# Designing a minibinder for a sigma factor region 4 domain

A phenylalanine on a helix near the start of the chain is the landmark of this binding site, with a lysine and an isoleucine one turn along. The target is an RNA polymerase sigma factor 70 region 4 type 2 domain-containing protein, and the binder is a helical miniprotein of 79 residues. All structures and outcomes here come from computation, with nothing measured at the bench.

Target sequence: MKALKSFDYKILSGYMENYQTLVDEYKTQASEMSEQRYNRVEDVVKGITEVYNTATLQEQQLIKMLWWDKHPYDIIADVLGITENTIKHAREAILRRVAKASVYI

Starting binder: SLTDFVLNQLKRGITDPESIGNQLAGLAHMEAIPLGKEEQKTLRKEFKKLADQLPPEYKKIAEEAAKEFLEAVEEMEAQ

Modelled complex:
């Protein structure tokens, strides 16, 4: 297993939070990007999309609540019927999947 | 620039410093922005300049976001 460090998780969290913006840029602003940036945006967009689409329904709801709706952990725990500790572990597991799918590693 | 990004997030109503810090990390990586010791010194000055231009409530948010981001960068470089 490739070890992600704290800063890697910040980068990947930033990608998750910014996903819709990246999708919009990918679809509408390709000619405005360098080739390097376009390829990076494409990798991230496709990687997050794949992880979301192959996730369980509970994982999909967790992704929405964590990064897109940005609910606090206690609300997420109540809604999903899981502990905050489980949320922390699931968050890291999802980000490791995104790292692989988006060719971050 | 990274300071322009912070200003834009504040204009969009995003006021969580951790969220802004995460997005700064993502943007820096996406744009391949160098984050060595000299770049960190420059960024500290630039973030301070931005924060000093903001109303007090936004100044505190910008300062905390910059702190969270630069502490994480410094920790990464120390490894």

In the starting model, binder helix 2 runs across the target from F7, K10 and I11 toward Y15, E17 and R37, while helix 4 covers target F7. Each trial makes its changes in the parent sequence, meaning the best design so far.

Trial 1. A25Y+A72G gives a large predicted loss. Both binder alanines rest against target F7 and K10, and A25 also meets I11. With the changes, the model finds no reliable placement for the binder. Tyrosine may be too big for this space, or glycine may loosen helix 4, but this trial cannot separate the two.

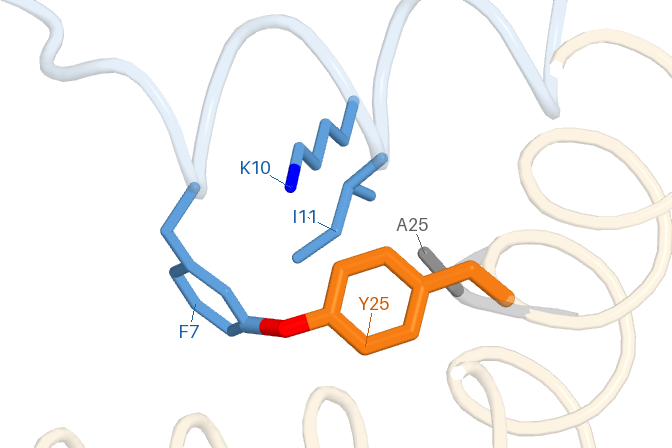
Binder change A25Y is shown with the old side chain in gray, the new one in orange, and target F7, K10 and I11 in blue. Throughout, dashed lines are the polar contacts of just the one model drawn; the text counts only contacts that most of the models share.

Trial 2. V73Y brings a predicted loss. Valine and tyrosine both lie against target F7 from helix 4, and binder Q23 even adds a contact with target N18, so the contacts leave the decline unexplained.

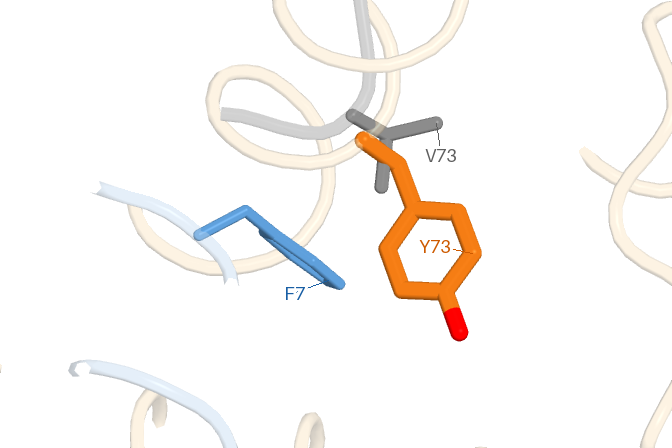
Binder change V73Y appears beside target F7.

Trial 3. With T3P, the prediction is essentially unchanged. Neither residue keeps up a contact with the target from this spot near the start of helix 1, and helices often tolerate proline in their first turn. The starting design remains the parent sequence.

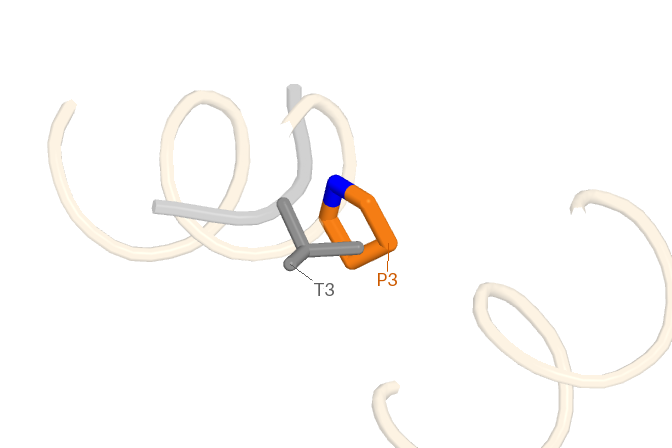
Binder change T3P is shown with no target residue near enough to draw.

Trial 4. Q23N+F69S produces a large predicted loss. Binder Q23, on helix 2, hydrogen-bonds to target E17, while F69, on helix 4, grazes target F7. The variant has no dependable bound structure. The shorter asparagine may fail to reach its partner, and serine may remove bulk that supports the binder's fold.

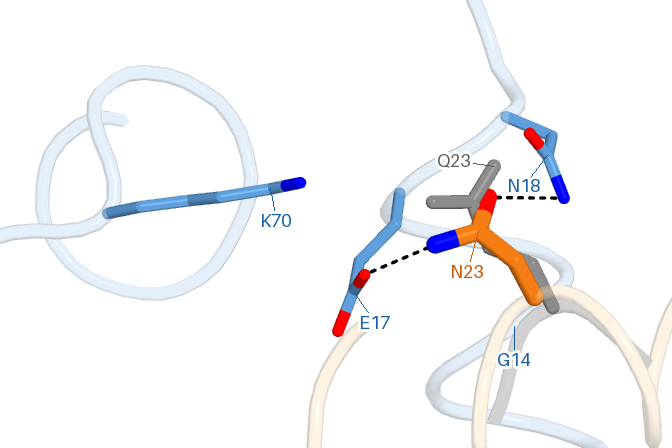
Binder change Q23N is drawn with target G14, E17, N18 and K70.

Trial 5. F69Y+A72M results in a large predicted loss. On binder helix 4, Y69 makes no lasting contact, while M72 reaches target I11 as well as F7 and K10. Binder Q23 gains contacts with target N18, but binder A25 and V73 both lose touch with F7. The added bulk may disturb the fit around that ring.

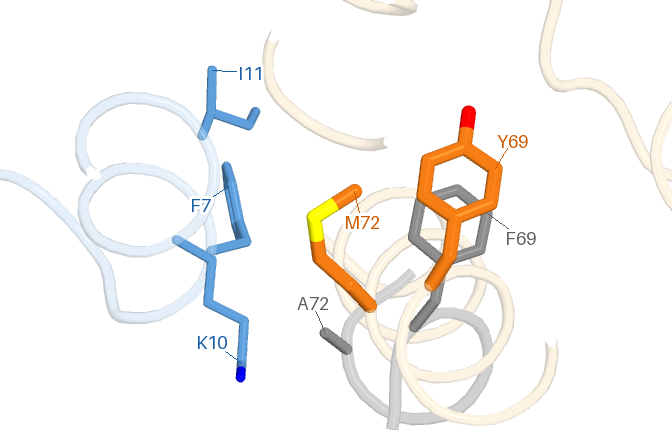
Binder changes F69Y+A72M appear with target F7, K10 and I11.

Trial 6. For S19Y+E31G, the predicted loss is large. In the parent sequence, S19 hydrogen-bonds to target E17 and K70, and E31 forms a salt bridge with target R37. The variant cannot be placed with confidence, perhaps because helix 2 gives up polar anchors at both ends at once.

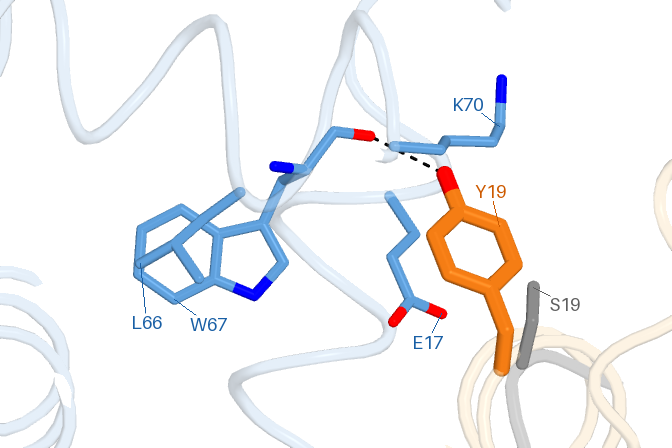
Binder change S19Y is shown near target E17, L66, W67 and K70.

Trial 7. A72G alone leaves the prediction about level. Alanine's packing against target F7 and K10 shrinks to a faint touch on F7, and binder N22 loses its hydrogen bond to K10. The change is not kept, but its mildness points to A25Y as the likely problem in trial 1.

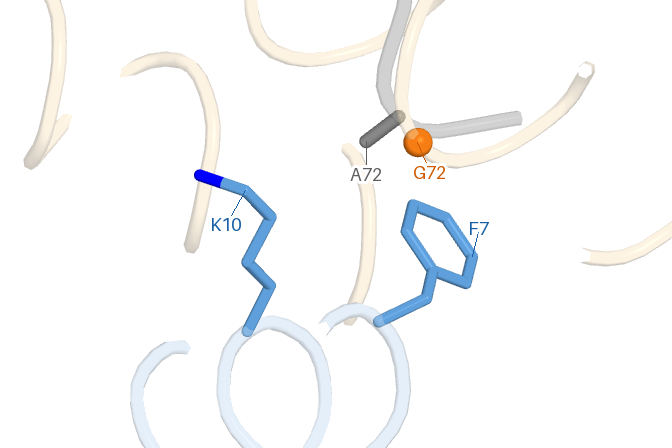
Binder change A72G is drawn next to target F7 and K10.

Trial 8. A25E+E68K leads to a large predicted loss. No trustworthy complex emerges, and either change could be responsible. The first puts a charge where binder A25 meets the oily target residues F7 and I11. The second replaces helix 4's salt bridge to target K10 with a pairing of positive charges.

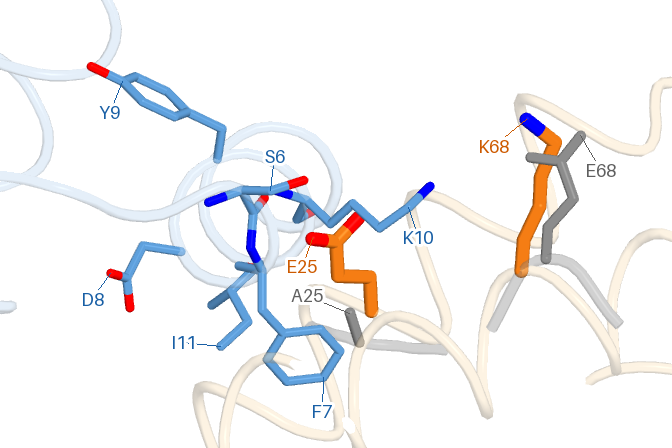
Binder changes A25E+E68K are overlaid on the parent's pose, with target residues including F7, K10 and I11.

Trial 9. A32E+M76Y earns a predicted gain. In the loop after binder helix 2, A32 has no regular partner, whereas E32 lies against target R40 and forms a salt bridge with it. On helix 4, Y76 takes over methionine's contact with target F7, offering one aromatic ring to another. Either or both may help, and both enter the parent sequence.

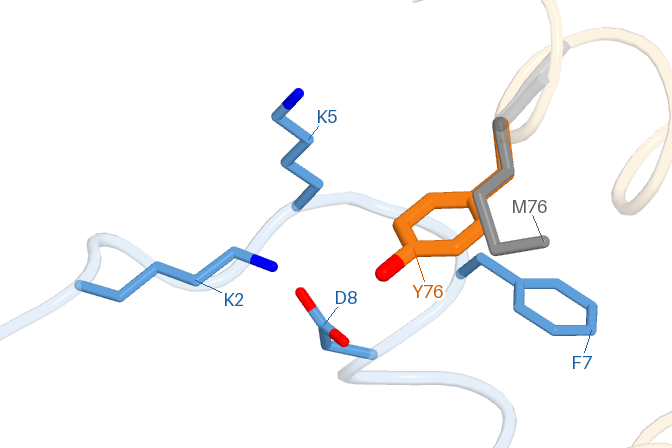
Binder change M76Y appears with target K2, K5, F7 and D8.

Trial 10. E32Q makes little predicted difference. Glutamine still leans on target R40 but cannot form the salt bridge. The charge therefore seems dispensable, suggesting that trial 9 owes more to packing here, to binder Y76, or to both. The parent sequence keeps E32.

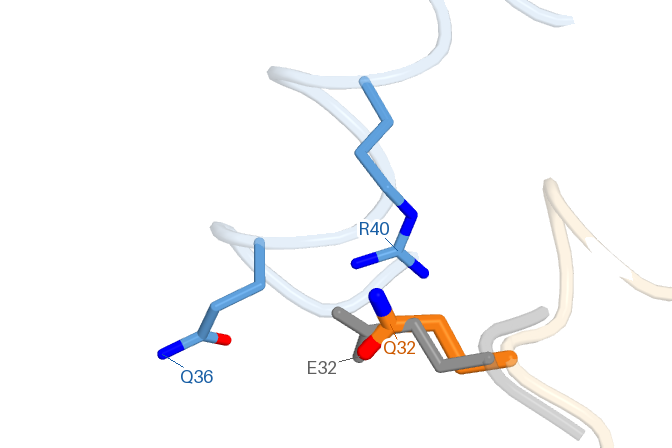
Binder change E32Q is shown beside target Q36 and R40.

Trial 11. Q23L causes a large predicted loss. The parent's glutamine sits against target E17, and with leucine the binder's position becomes uncertain. A plausible reason is that leucine crowds a charged group while offering it no polar partner.

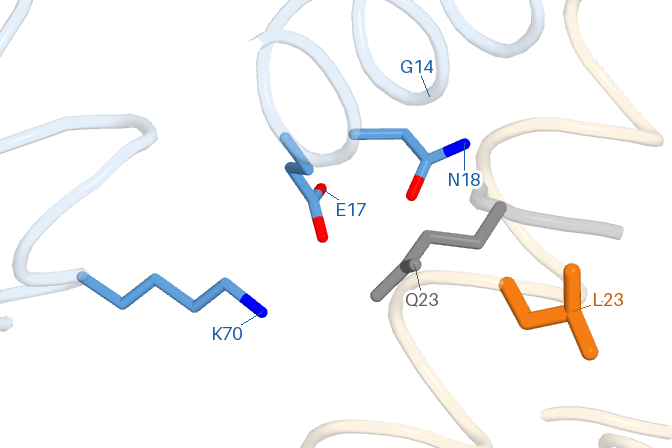
Binder change Q23L is overlaid on the parent's pose, near target G14, E17, N18 and K70.

Trial 12. F69D+V73I comes out as a large predicted loss. Both original binder residues press against target F7 in the current parent, and the variant settles into no convincing complex. Aspartate in a hydrophobic cluster is the stronger chemical suspect, although neither change is tested alone.

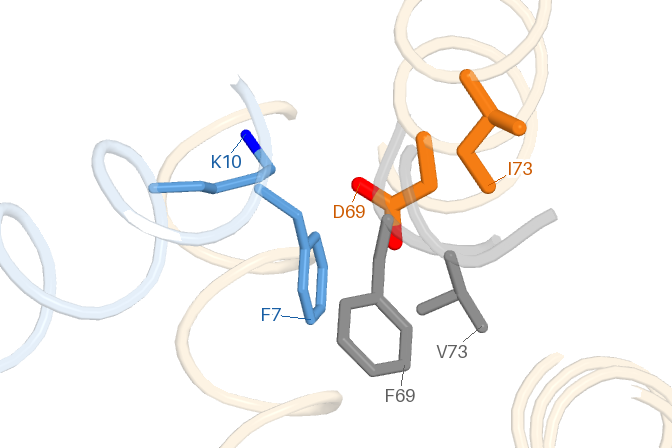
Binder changes F69D+V73I are overlaid on the parent's pose, beside target F7 and K10.

Trial 13. E68D yields a predicted gain. The shorter acid on helix 4 preserves the salt bridge to target K10, while binder F69 loses its packing against target F7. Aspartate may hold the lysine with less flexibility, but the contacts show no clear cause. D68 is carried forward.

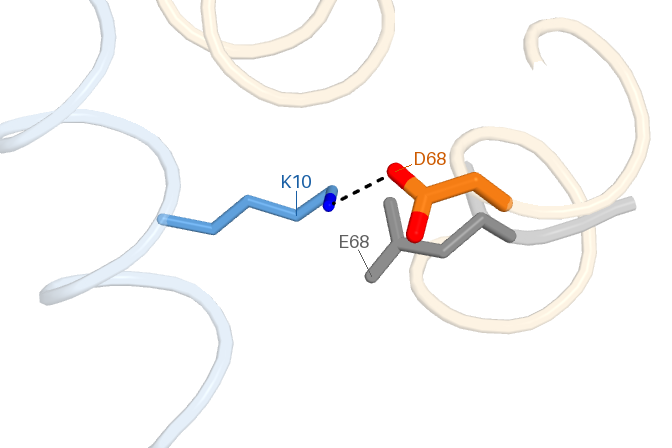
Binder change E68D is drawn with target K10.

Trial 14. With G26A+A72G, the result is a predicted gain. On binder helix 2, G26 only brushes target I11 and Y15, whereas alanine nestles against G14 and Y15. Binder H29 adds packing and M30 a backbone hydrogen bond to target Y15, and binder N22 gains a hydrogen bond to target S13. In exchange, M30 leaves target L22, and G72 only skims target F7. Since A72G was neutral in an earlier parent, G26A probably drives the gain, its methyl group filling space over the target's glycine. Both changes join the parent sequence.

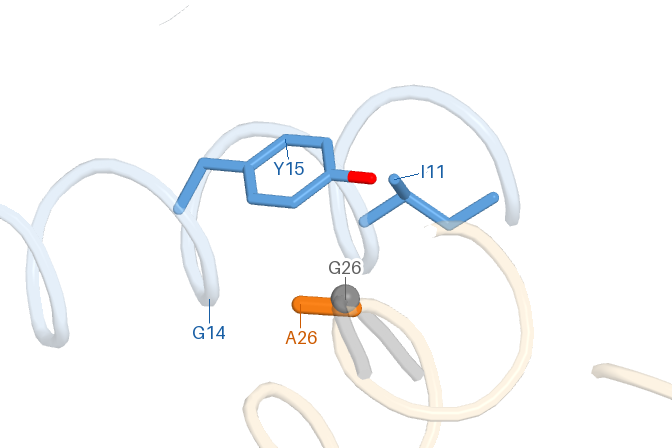
Binder change G26A appears with target I11, G14 and Y15.

Trial 15. N22Y+H29L gives a large predicted loss. On helix 2, binder N22 hydrogen-bonds to target K10, S13 and E17, while H29 hydrogen-bonds to target Y15 and fits among I11, Y15 and Y104. The variant has no reliable docked position. Tyrosine is probably too long to reproduce asparagine's network, and leucine's side chain cannot hydrogen-bond, so either could contribute.

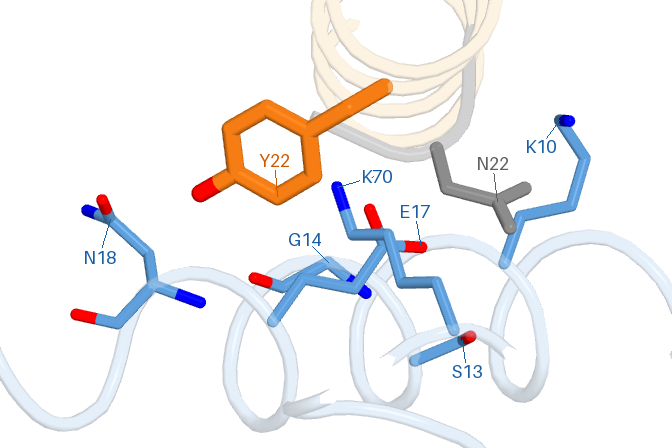
Binder change N22Y is overlaid on the parent's pose, with target residues including K10, S13 and E17.

Trial 16. E18K+S19N ends in a predicted loss. Binder E18 hardly meets target K10, but a lysine there brings like charges close together. Binder N19 merely touches target E17, giving up serine's hydrogen bonds to E17 and K70, and binder N22 loses its bond to target S13. Repulsion and lost hydrogen bonds may both matter.

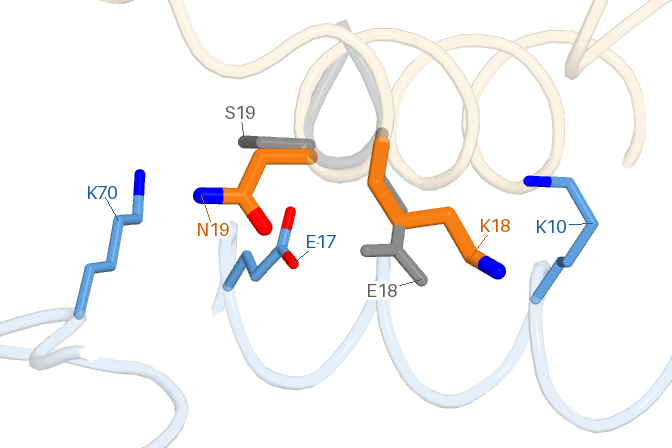
Binder changes E18K+S19N are shown with target K10, E17 and K70.

The best design overall comes from trial 14 and carries G26A+A32E+E68D+A72G+M76Y. It shows a large predicted gain over the start, with a confidently modelled interface in which binder F69 again meets target F7.

Final binder: SLTDFVLNQLKRGITDPESIGNQLAALAHMEEIPLGKEEQKTLRKEFKKLADQLPPEYKKIAEEAAKDFLEGVEEYEAQ

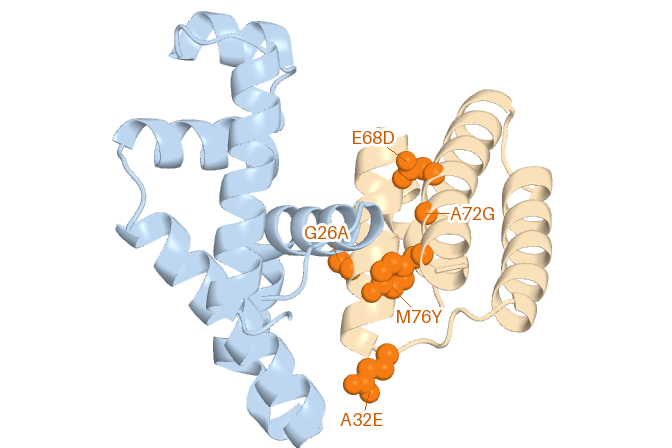
The whole final complex is shown with the target in pale blue, the binder in pale orange, and side chains that differ from the start as orange spheres.

So what does this target want? Around target F7, the predictions favor a hydrophobic cover made of binder A25, F69, V73 and Y76, with a small alanine or glycine at 72. Around target G14 and Y15, they favor alanine at binder position 26, alongside H29 and M30.

Along the target's polar stretch of K10, S13 and E17, the preferred designs keep the hydrogen-bonding binder residues S19, N22 and Q23, plus an acid at 68, where aspartate beats glutamate. Binder E31 pairs with target R37, and either glutamate or glutamine at 32 can lie against target R40.

The predictions argue most directly against leucine at binder position 23 and tyrosine at 73. With less certainty, since the evidence comes from paired changes, they also discourage bulk or charge at 25, small polar residues at 69, positive charges near target K10, and replacing the polar anchors of helix 2.